Reshaping a minibinder for phage tail protein I

The target is phage tail protein I from an Acidobacteriota bacterium, possibly a single domain of it: MSTELDRLYRGPDPGELPFGGVGTIILDAVCREPAPEVLERVRSVLSVVATKTRSTWPSDTEWQELLPPWFSAKLRVYTQAESDEIMARRRRKGWFEIPWDYGSWLDGIKERVWQWWRADIDGPYLRIELALESWPYSVGALEYLIKAAGARTVSVKE

The starting design is a 93-residue minibinder: MSKEIKKILAEINEGLDLEEFYKIAKKRMKDLKKIMRKFKKKSKNNKNVKITFKVESGDDSKEYEISKKDAQEIRRILETSIAKLKRLLKRRK

Predicted structure:
């Protein structure tokens, strides 16, 4: 059985089937930046993630040294004042998109029920296949990473 | 995202502060998970199954007929919206 770290770069072994019996899902990204560069940026983050387990999970402070700066700069540590303004604006104008909170992103990745299976590139399109450990699943933290890496859109196919 | 999904999400979010949104979104997400598990057993291959999804706002309530695919998309969007601010909400309690 291949490891997630192996699959990040080389995919599964020939003939290897996804574990768990739950199946796979596909994330289709349309890349704004060249798809190979988007994939490499995603790999630079997930290769660190794949070396950690829930029992060996670094602290938030330790993650500041482990995450590539290009990505950690796109996460926020919201101040009380920023939080209050978001709340006030949402009351006036409804829901709007905000960057992920730093700790919340780390929680989302720590608690993931997916593992990387393979990726394929076709021109500007990046297709990422994930093997699921359980259902329901959450891919929001990964979607954010892919967009931060240079994807314009990410859609989920089941 | 379909126009109908955008309308439903706007209705869920309307007039709420962040803590109210968190509570409502969690409830709607749980409702969707229950409905989808039920239909997963009955109609594994039935693409045309419609799910009734109820949204309450004060004294008003609205029901939406949505596809299984749209229900899953709404669930994912709600789950992400909750997850990205989870630590912020914990700090404020």
């Amino acid at each position: 059985m291949s490891t997630e770290l192996d699959r990040l770069y080389r995919g599964p072994d020939p003939g290897e089937l996804p574990f768990g019996g739950v199946g796979t899902i596909i994330l289709d990204a349309v890349c704004r930046e060249p798809a190979p560069e988007v994939l490499e940026r995603v790999r630079s983050v997930l290769s660190v993630v794949a070396t950690k387990t829930r029992s060996t999970w670094p602290s938030d402070t330790e993650w500041q040294e482990l995450l590539p700066p290009w990505f950690s700069a796109k996460l926020r540590v919201y101040t009380q004042a920023e939080s209050d303004e978001i709340m006030a604006r949402r009351r006036r104008k409804g829901w709007f998109e905000i960057p992920w909170d730093y700790g919340s992103w780390l929680d989302g990745i720590k608690e993931r029920v997916w593992q990387w299976w393979r990726a394929d590139i076709d021109g500007p399109y990046l297709r990422i296949e994930l093997a699921l450990e359980s259902w329901p699943y959450s891919v929001g933290a990964l979607e954010y990473l892919i967009k931060a890496a240079g994807a314009r859109t990410v859609s989920v196919k089941e | 995202m379909s126009k109908e999904i955008k309308k439903i999400l706007a209705e869920i979010n309307e007039g709420l502060d962040l803590e109210e949104f968190y509570k409502i979104a969690k409830k709607r997400m749980k409702d969707l998970k229950k409905i989808m598990r039920k239909f997963k057993k009955k109609s594994k291959n039935n693409k045309n199954v419609k799910i009734t999804f109820k949204v309450e706002s004060g004294d008003d309530s609205k029901e939406y007929e949505i596809s299984k695919k749209d229900a899953q998309e709404i669930r994912r969007i709600l789950e992400t919206s909750i997850a990205k601010l989870k630590r912020l909400l914990k700090r404020r309690k």

Every structure and binding outcome here is a computed prediction, with no measurement behind it.

Does p.Arg87Gln improve or spoil binding? Arg87, in the binder's third helix, forms salt bridges with the target's Asp60 and Asp107 and hydrogen-bonds to its Gly103 and Ser104. The swap is predicted to spoil binding badly, so the starting design remains the baseline, the design each swap builds on. No reliable complex emerges, probably because neutral glutamine cannot replace a positive charge between two acidic residues.

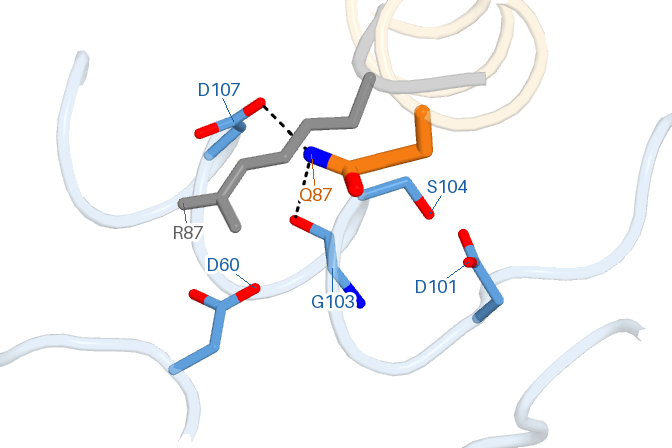
The p.Arg87Gln swap, with the old side chain gray, the new one orange, and target residues including Asp60 and Asp107 blue. Throughout, dashed lines are the polar contacts of just the one model drawn; the text follows the consensus of the predictions, so the two can differ.

Is the p.Met36Trp design modelled as a stronger or weaker binder than the baseline? Met36, in the binder's second helix, rests against the target's Trp135. Neither: the two are predicted to be about on par, and methionine stays. Tryptophan meets the same partner, while contacts elsewhere come and go. The larger ring seems to add little.

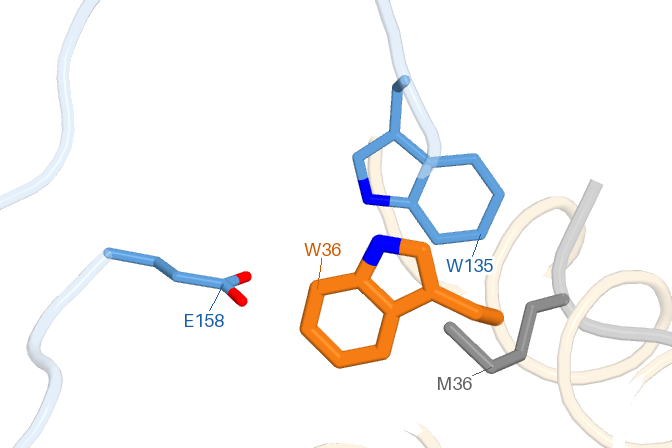
The p.Met36Trp swap beside target Trp135 and Glu158.

Relative to the baseline, is p.Ala83Leu expected to make a tighter or looser binder? Ala83, in the binder's third helix, sits against the target's Trp100. The modelled binding is looser. Leucine touches target Asp107 and Gly108 instead, which suggests that it is too big for alanine's place beside the ring.

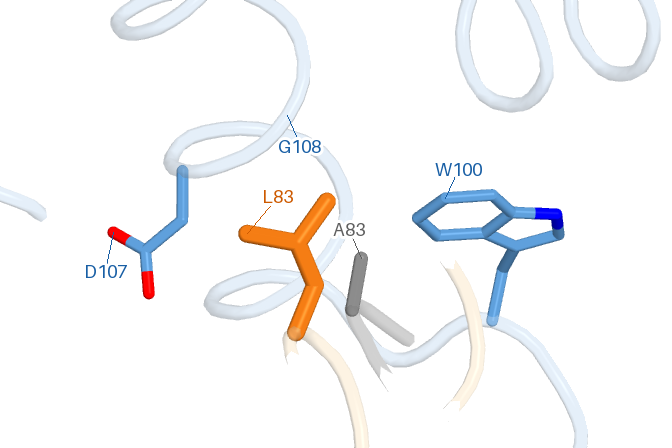
The p.Ala83Leu swap with target Trp100, Asp107 and Gly108.

Would p.Lys86Val be preferred over the baseline? The binder's Lys86, also in the third helix, pairs with the target's Glu111, and its backbone hydrogen-bonds to target Ser104. No, the baseline is expected to bind far better. The valine design finds no convincing position on the target. Losing the charge may matter, as may valine's branching near the backbone, which suits helices poorly.

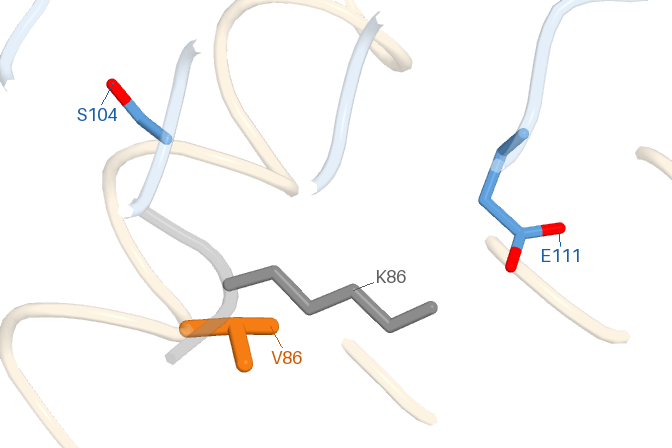
The p.Lys86Val swap near target Ser104 and Glu111.

Does p.Arg87Pro weaken binding? It replaces the binder arginine that reaches the target's Asp60 and Asp107. Yes, predicted binding falls sharply, and the complex cannot be modelled with confidence. Proline can disrupt a helix, but helix-friendly glutamine also fares badly here, so the lost salt bridges are the likely common cause.

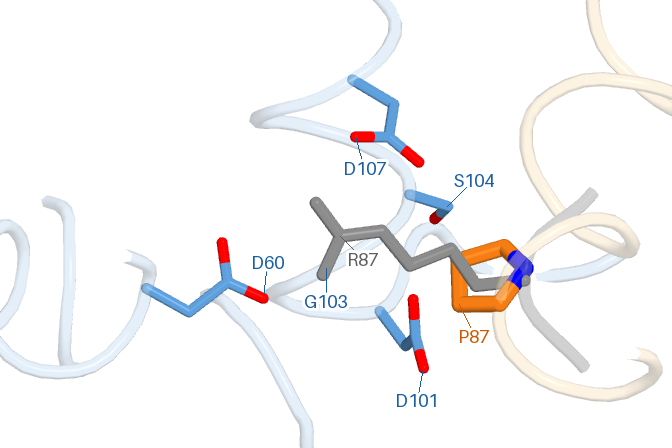
The p.Arg87Pro swap with target Asp60, Gly103, Ser104 and Asp107.

Does p.Leu18Glu tend to help or harm binding? Leu18, in the binder's second helix, lies against the target's Met87. In the prediction, it harms it. Glutamate still touches Met87 and adds a salt bridge to target Arg91, but the binder shifts, and its Lys84 loses bonds to target Glu97 and Asp101. The new charge pair apparently fails to repay that disturbance.

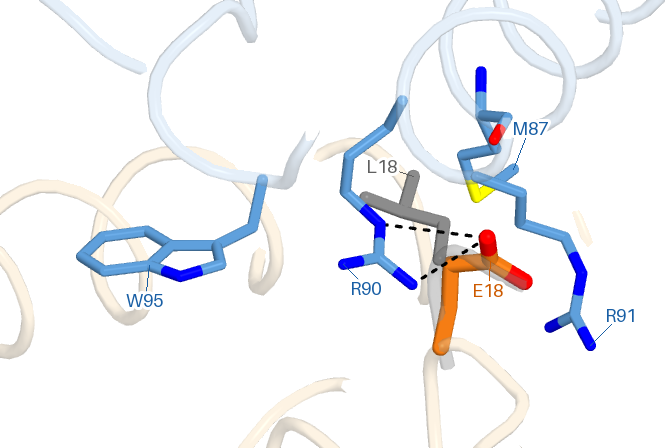
The p.Leu18Glu swap among target Met87, Arg90, Arg91 and Trp95.

Is the computed binding of the p.Lys44Leu design stronger or weaker than the baseline's? Lys44 sits in a binder loop and has no lasting contact with the target. Binding is predicted to be stronger, and Leu44 joins the baseline. Leucine makes no lasting contact either, so the interface does not explain the gain. An effect on the binder's own fold is one possibility.

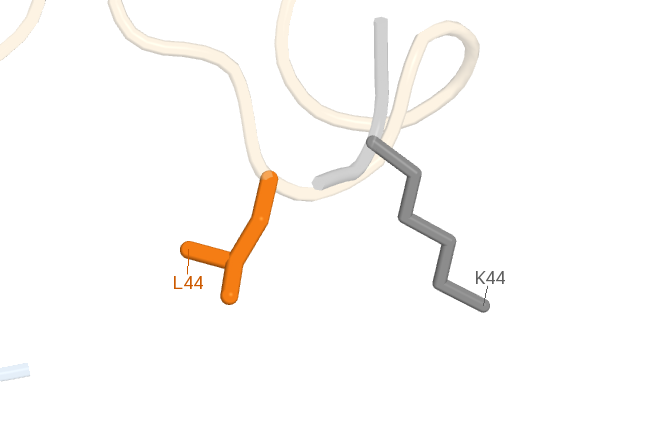
The p.Lys44Leu swap, with no target residue near enough to draw.

Is the p.Lys86Asn design predicted to bind more tightly or more loosely than this new baseline? The binder's lysine has a salt bridge to target Glu111 and a backbone hydrogen bond to target Ser104. Its computed binding is looser with the swap. Asparagine keeps the backbone bond but loses the salt bridge. Together with the valine result, this suggests that the long, positive side chain is useful.

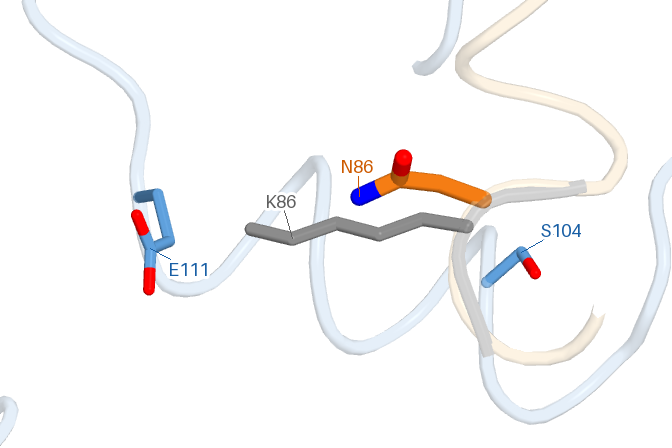
The p.Lys86Asn swap near target Ser104 and Glu111.

Would p.Met36Phe be a better choice for engaging the target? This swap replaces the binder methionine lying against target Trp135. No, the baseline is predicted to bind better. Phenylalanine holds no consistent contact with the target. Since methionine and tryptophan both reach Trp135, fit probably matters more than having an aromatic ring.

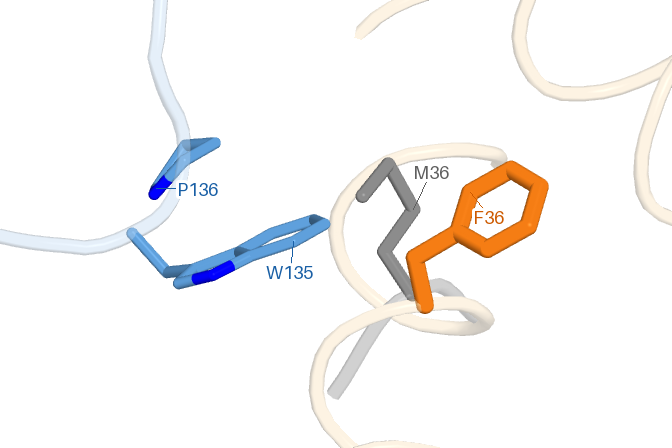
The p.Met36Phe swap beside target Trp135 and Pro136.

Does p.Arg76Gly weaken binding? Arg76, in the binder's third helix, hydrogen-bonds to target Tyr137, leans on that residue and target Val156, and pairs with target Glu158. Yes, the predicted loss is large. Glycine only grazes target Ser138, the binder moves, and its Ala83 leaves target Trp100. The swap likely removes an anchor and may also loosen the helix.

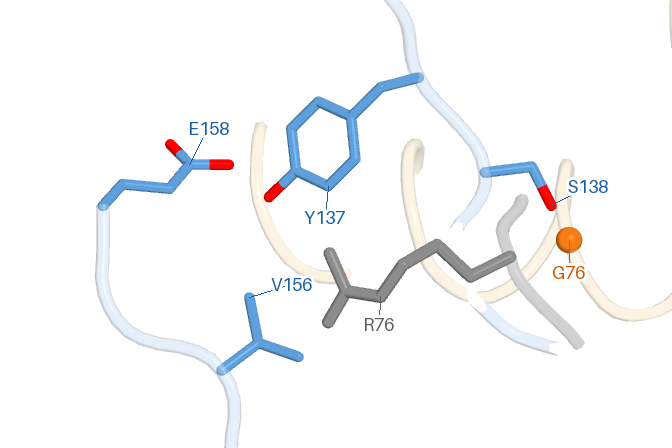
The p.Arg76Gly swap with target Tyr137, Ser138, Val156 and Glu158.

Does p.Ala83Glu improve or spoil binding? The binder's small alanine is tucked against target Trp100. The swap is expected to spoil it. Glutamate keeps that contact and hydrogen-bonds to target Ser138, but the binder's Arg75 and Arg76 lose their hydrogen bonds to target Tyr137. As with leucine, making room for a larger side chain seems to cost contacts nearby.

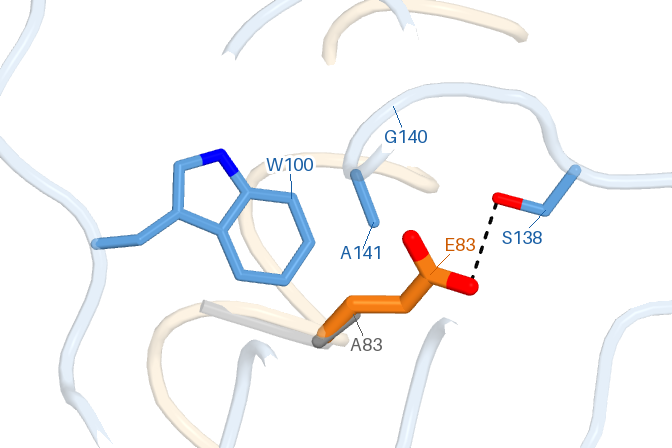
The p.Ala83Glu swap with target Trp100, Ser138, Gly140 and Ala141.

Is the p.Leu9Arg design expected to be a stronger or weaker binder than the baseline? Leu9, in the binder's first helix, touches the target's Phe96. Much weaker, according to the prediction. Arginine merely brushes target Glu97, and the binder's Lys84 loses its backbone bond to target Asp101. A charged group is probably a poor substitute for leucine against this aromatic surface.

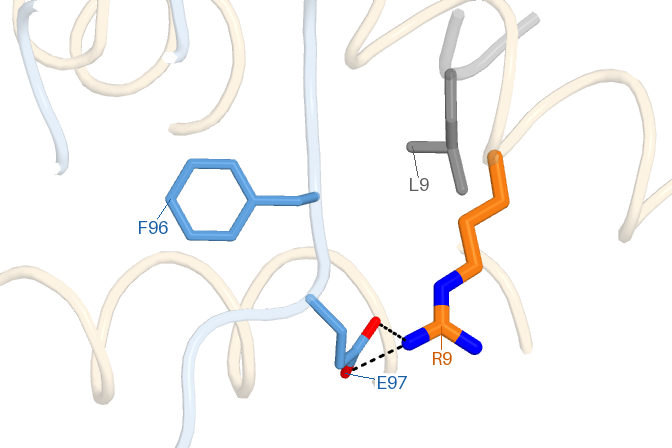
The p.Leu9Arg swap beside target Phe96 and Glu97.

Compared with the baseline, is p.Arg75Lys predicted to make a tighter or looser binder? Arg75, in the binder's third helix, hydrogen-bonds to the backbone of target Tyr137. The modelled binding is looser. Lysine finds no stable partner, the binder shifts, and its Lys33 and Met36 leave target Pro136 and Trp135. Charge alone appears insufficient without arginine's reach and hydrogen-bonding geometry.

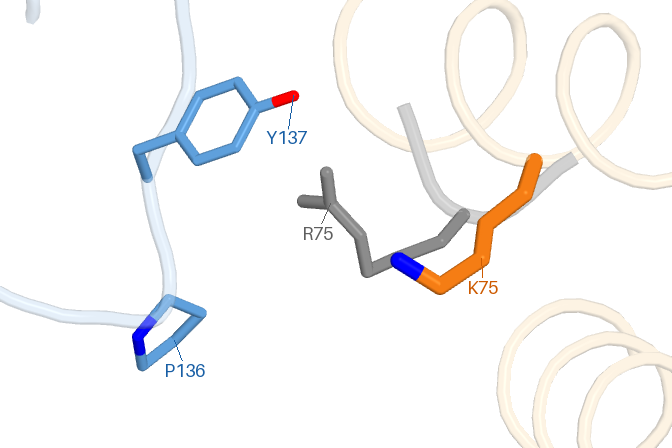
The p.Arg75Lys swap near target Pro136 and Tyr137.

Would p.Lys40Met be preferred over the baseline? Lys40, in the binder's second helix, only skims the target's Trp135. No, the computation favors the baseline. Methionine settles against Trp135 more fully, so the contacts do not account for the decline.

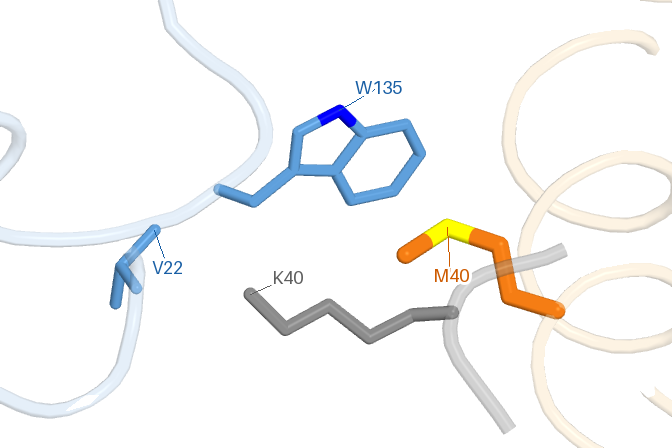
The p.Lys40Met swap with target Val22 and Trp135.

Does p.Asn13Ile weaken binding? In the baseline, Asn13 of the binder's first helix lightly touches target Trp95 and Phe96. No, it strengthens predicted binding, and Ile13 is carried forward alongside Leu44. Isoleucine nestles against target Arg91 and Trp95, while binder Leu9, Ala10 and Gly15 gain contacts with target Trp95, Gly94 and Arg90, respectively. A nonpolar side chain plausibly seats this helix better on the target's loop, outweighing some polar bonds lost from the third helix.

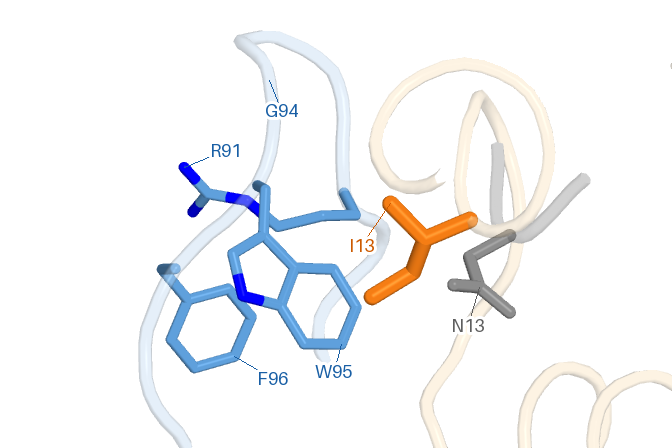
The p.Asn13Ile swap among target Arg91, Gly94, Trp95 and Phe96.

Does p.Ala83His help or harm binding? In the updated baseline, the binder's alanine still rests on target Trp100. The swap is predicted to harm binding severely, and no trustworthy bound arrangement emerges. Leucine, glutamate and histidine differ in chemistry but are all larger than alanine, so limited space is the likeliest explanation.

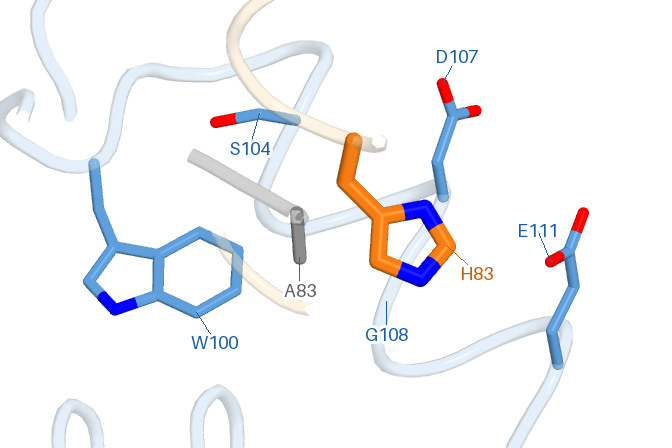
The p.Ala83His swap with target Trp100, Ser104, Asp107 and Glu111.

The best design overall carries p.Asn13Ile and p.Lys44Leu. It has a confidently modelled interface and is predicted to bind better than the starting design.

Its sequence is: MSKEIKKILAEIIEGLDLEEFYKIAKKRMKDLKKIMRKFKKKSLNNKNVKITFKVESGDDSKEYEISKKDAQEIRRILETSIAKLKRLLKRRK

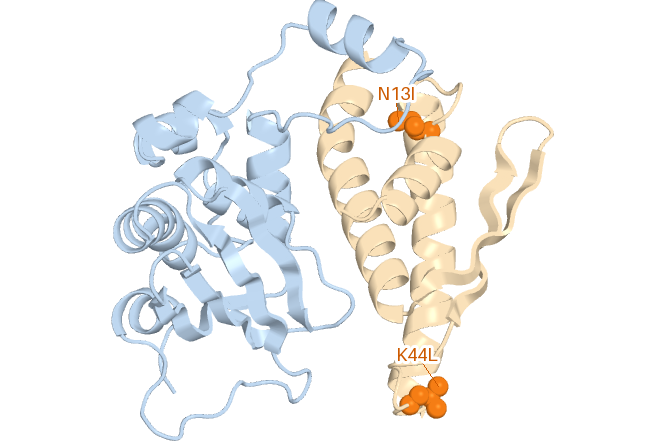
The final complex, with the target pale blue, the binder pale orange, and the changed side chains, Ile13 and Leu44, as orange spheres.

The predictions favor a binder whose third helix brings long, positive side chains to the target's acidic residues. Binder Arg87 pairs with target Asp60 and Asp107, and binder Arg76 with target Glu158. Arginine is also preferred to lysine at binder position 75, where it reaches the backbone of target Tyr137. Lysine beats both alternatives tried at binder position 86, although its salt bridge does not appear in the final model. Amid these charges, position 83 does best as a small alanine against target Trp100.

Around the target's Met87, Trp95 and Phe96, the predictions favor nonpolar side chains, supplied by binder Leu9, Ile13 and Leu18. Target Trp135 accepts methionine or tryptophan at binder position 36, but phenylalanine there does worse, as does methionine at nearby position 40. Away from the interface, leucine is preferred to lysine at binder position 44, for reasons that remain unclear. The changes to avoid in the binder are added bulk at position 83, charges in place of Leu9 or Leu18, and the loss of the third helix's anchoring arginines.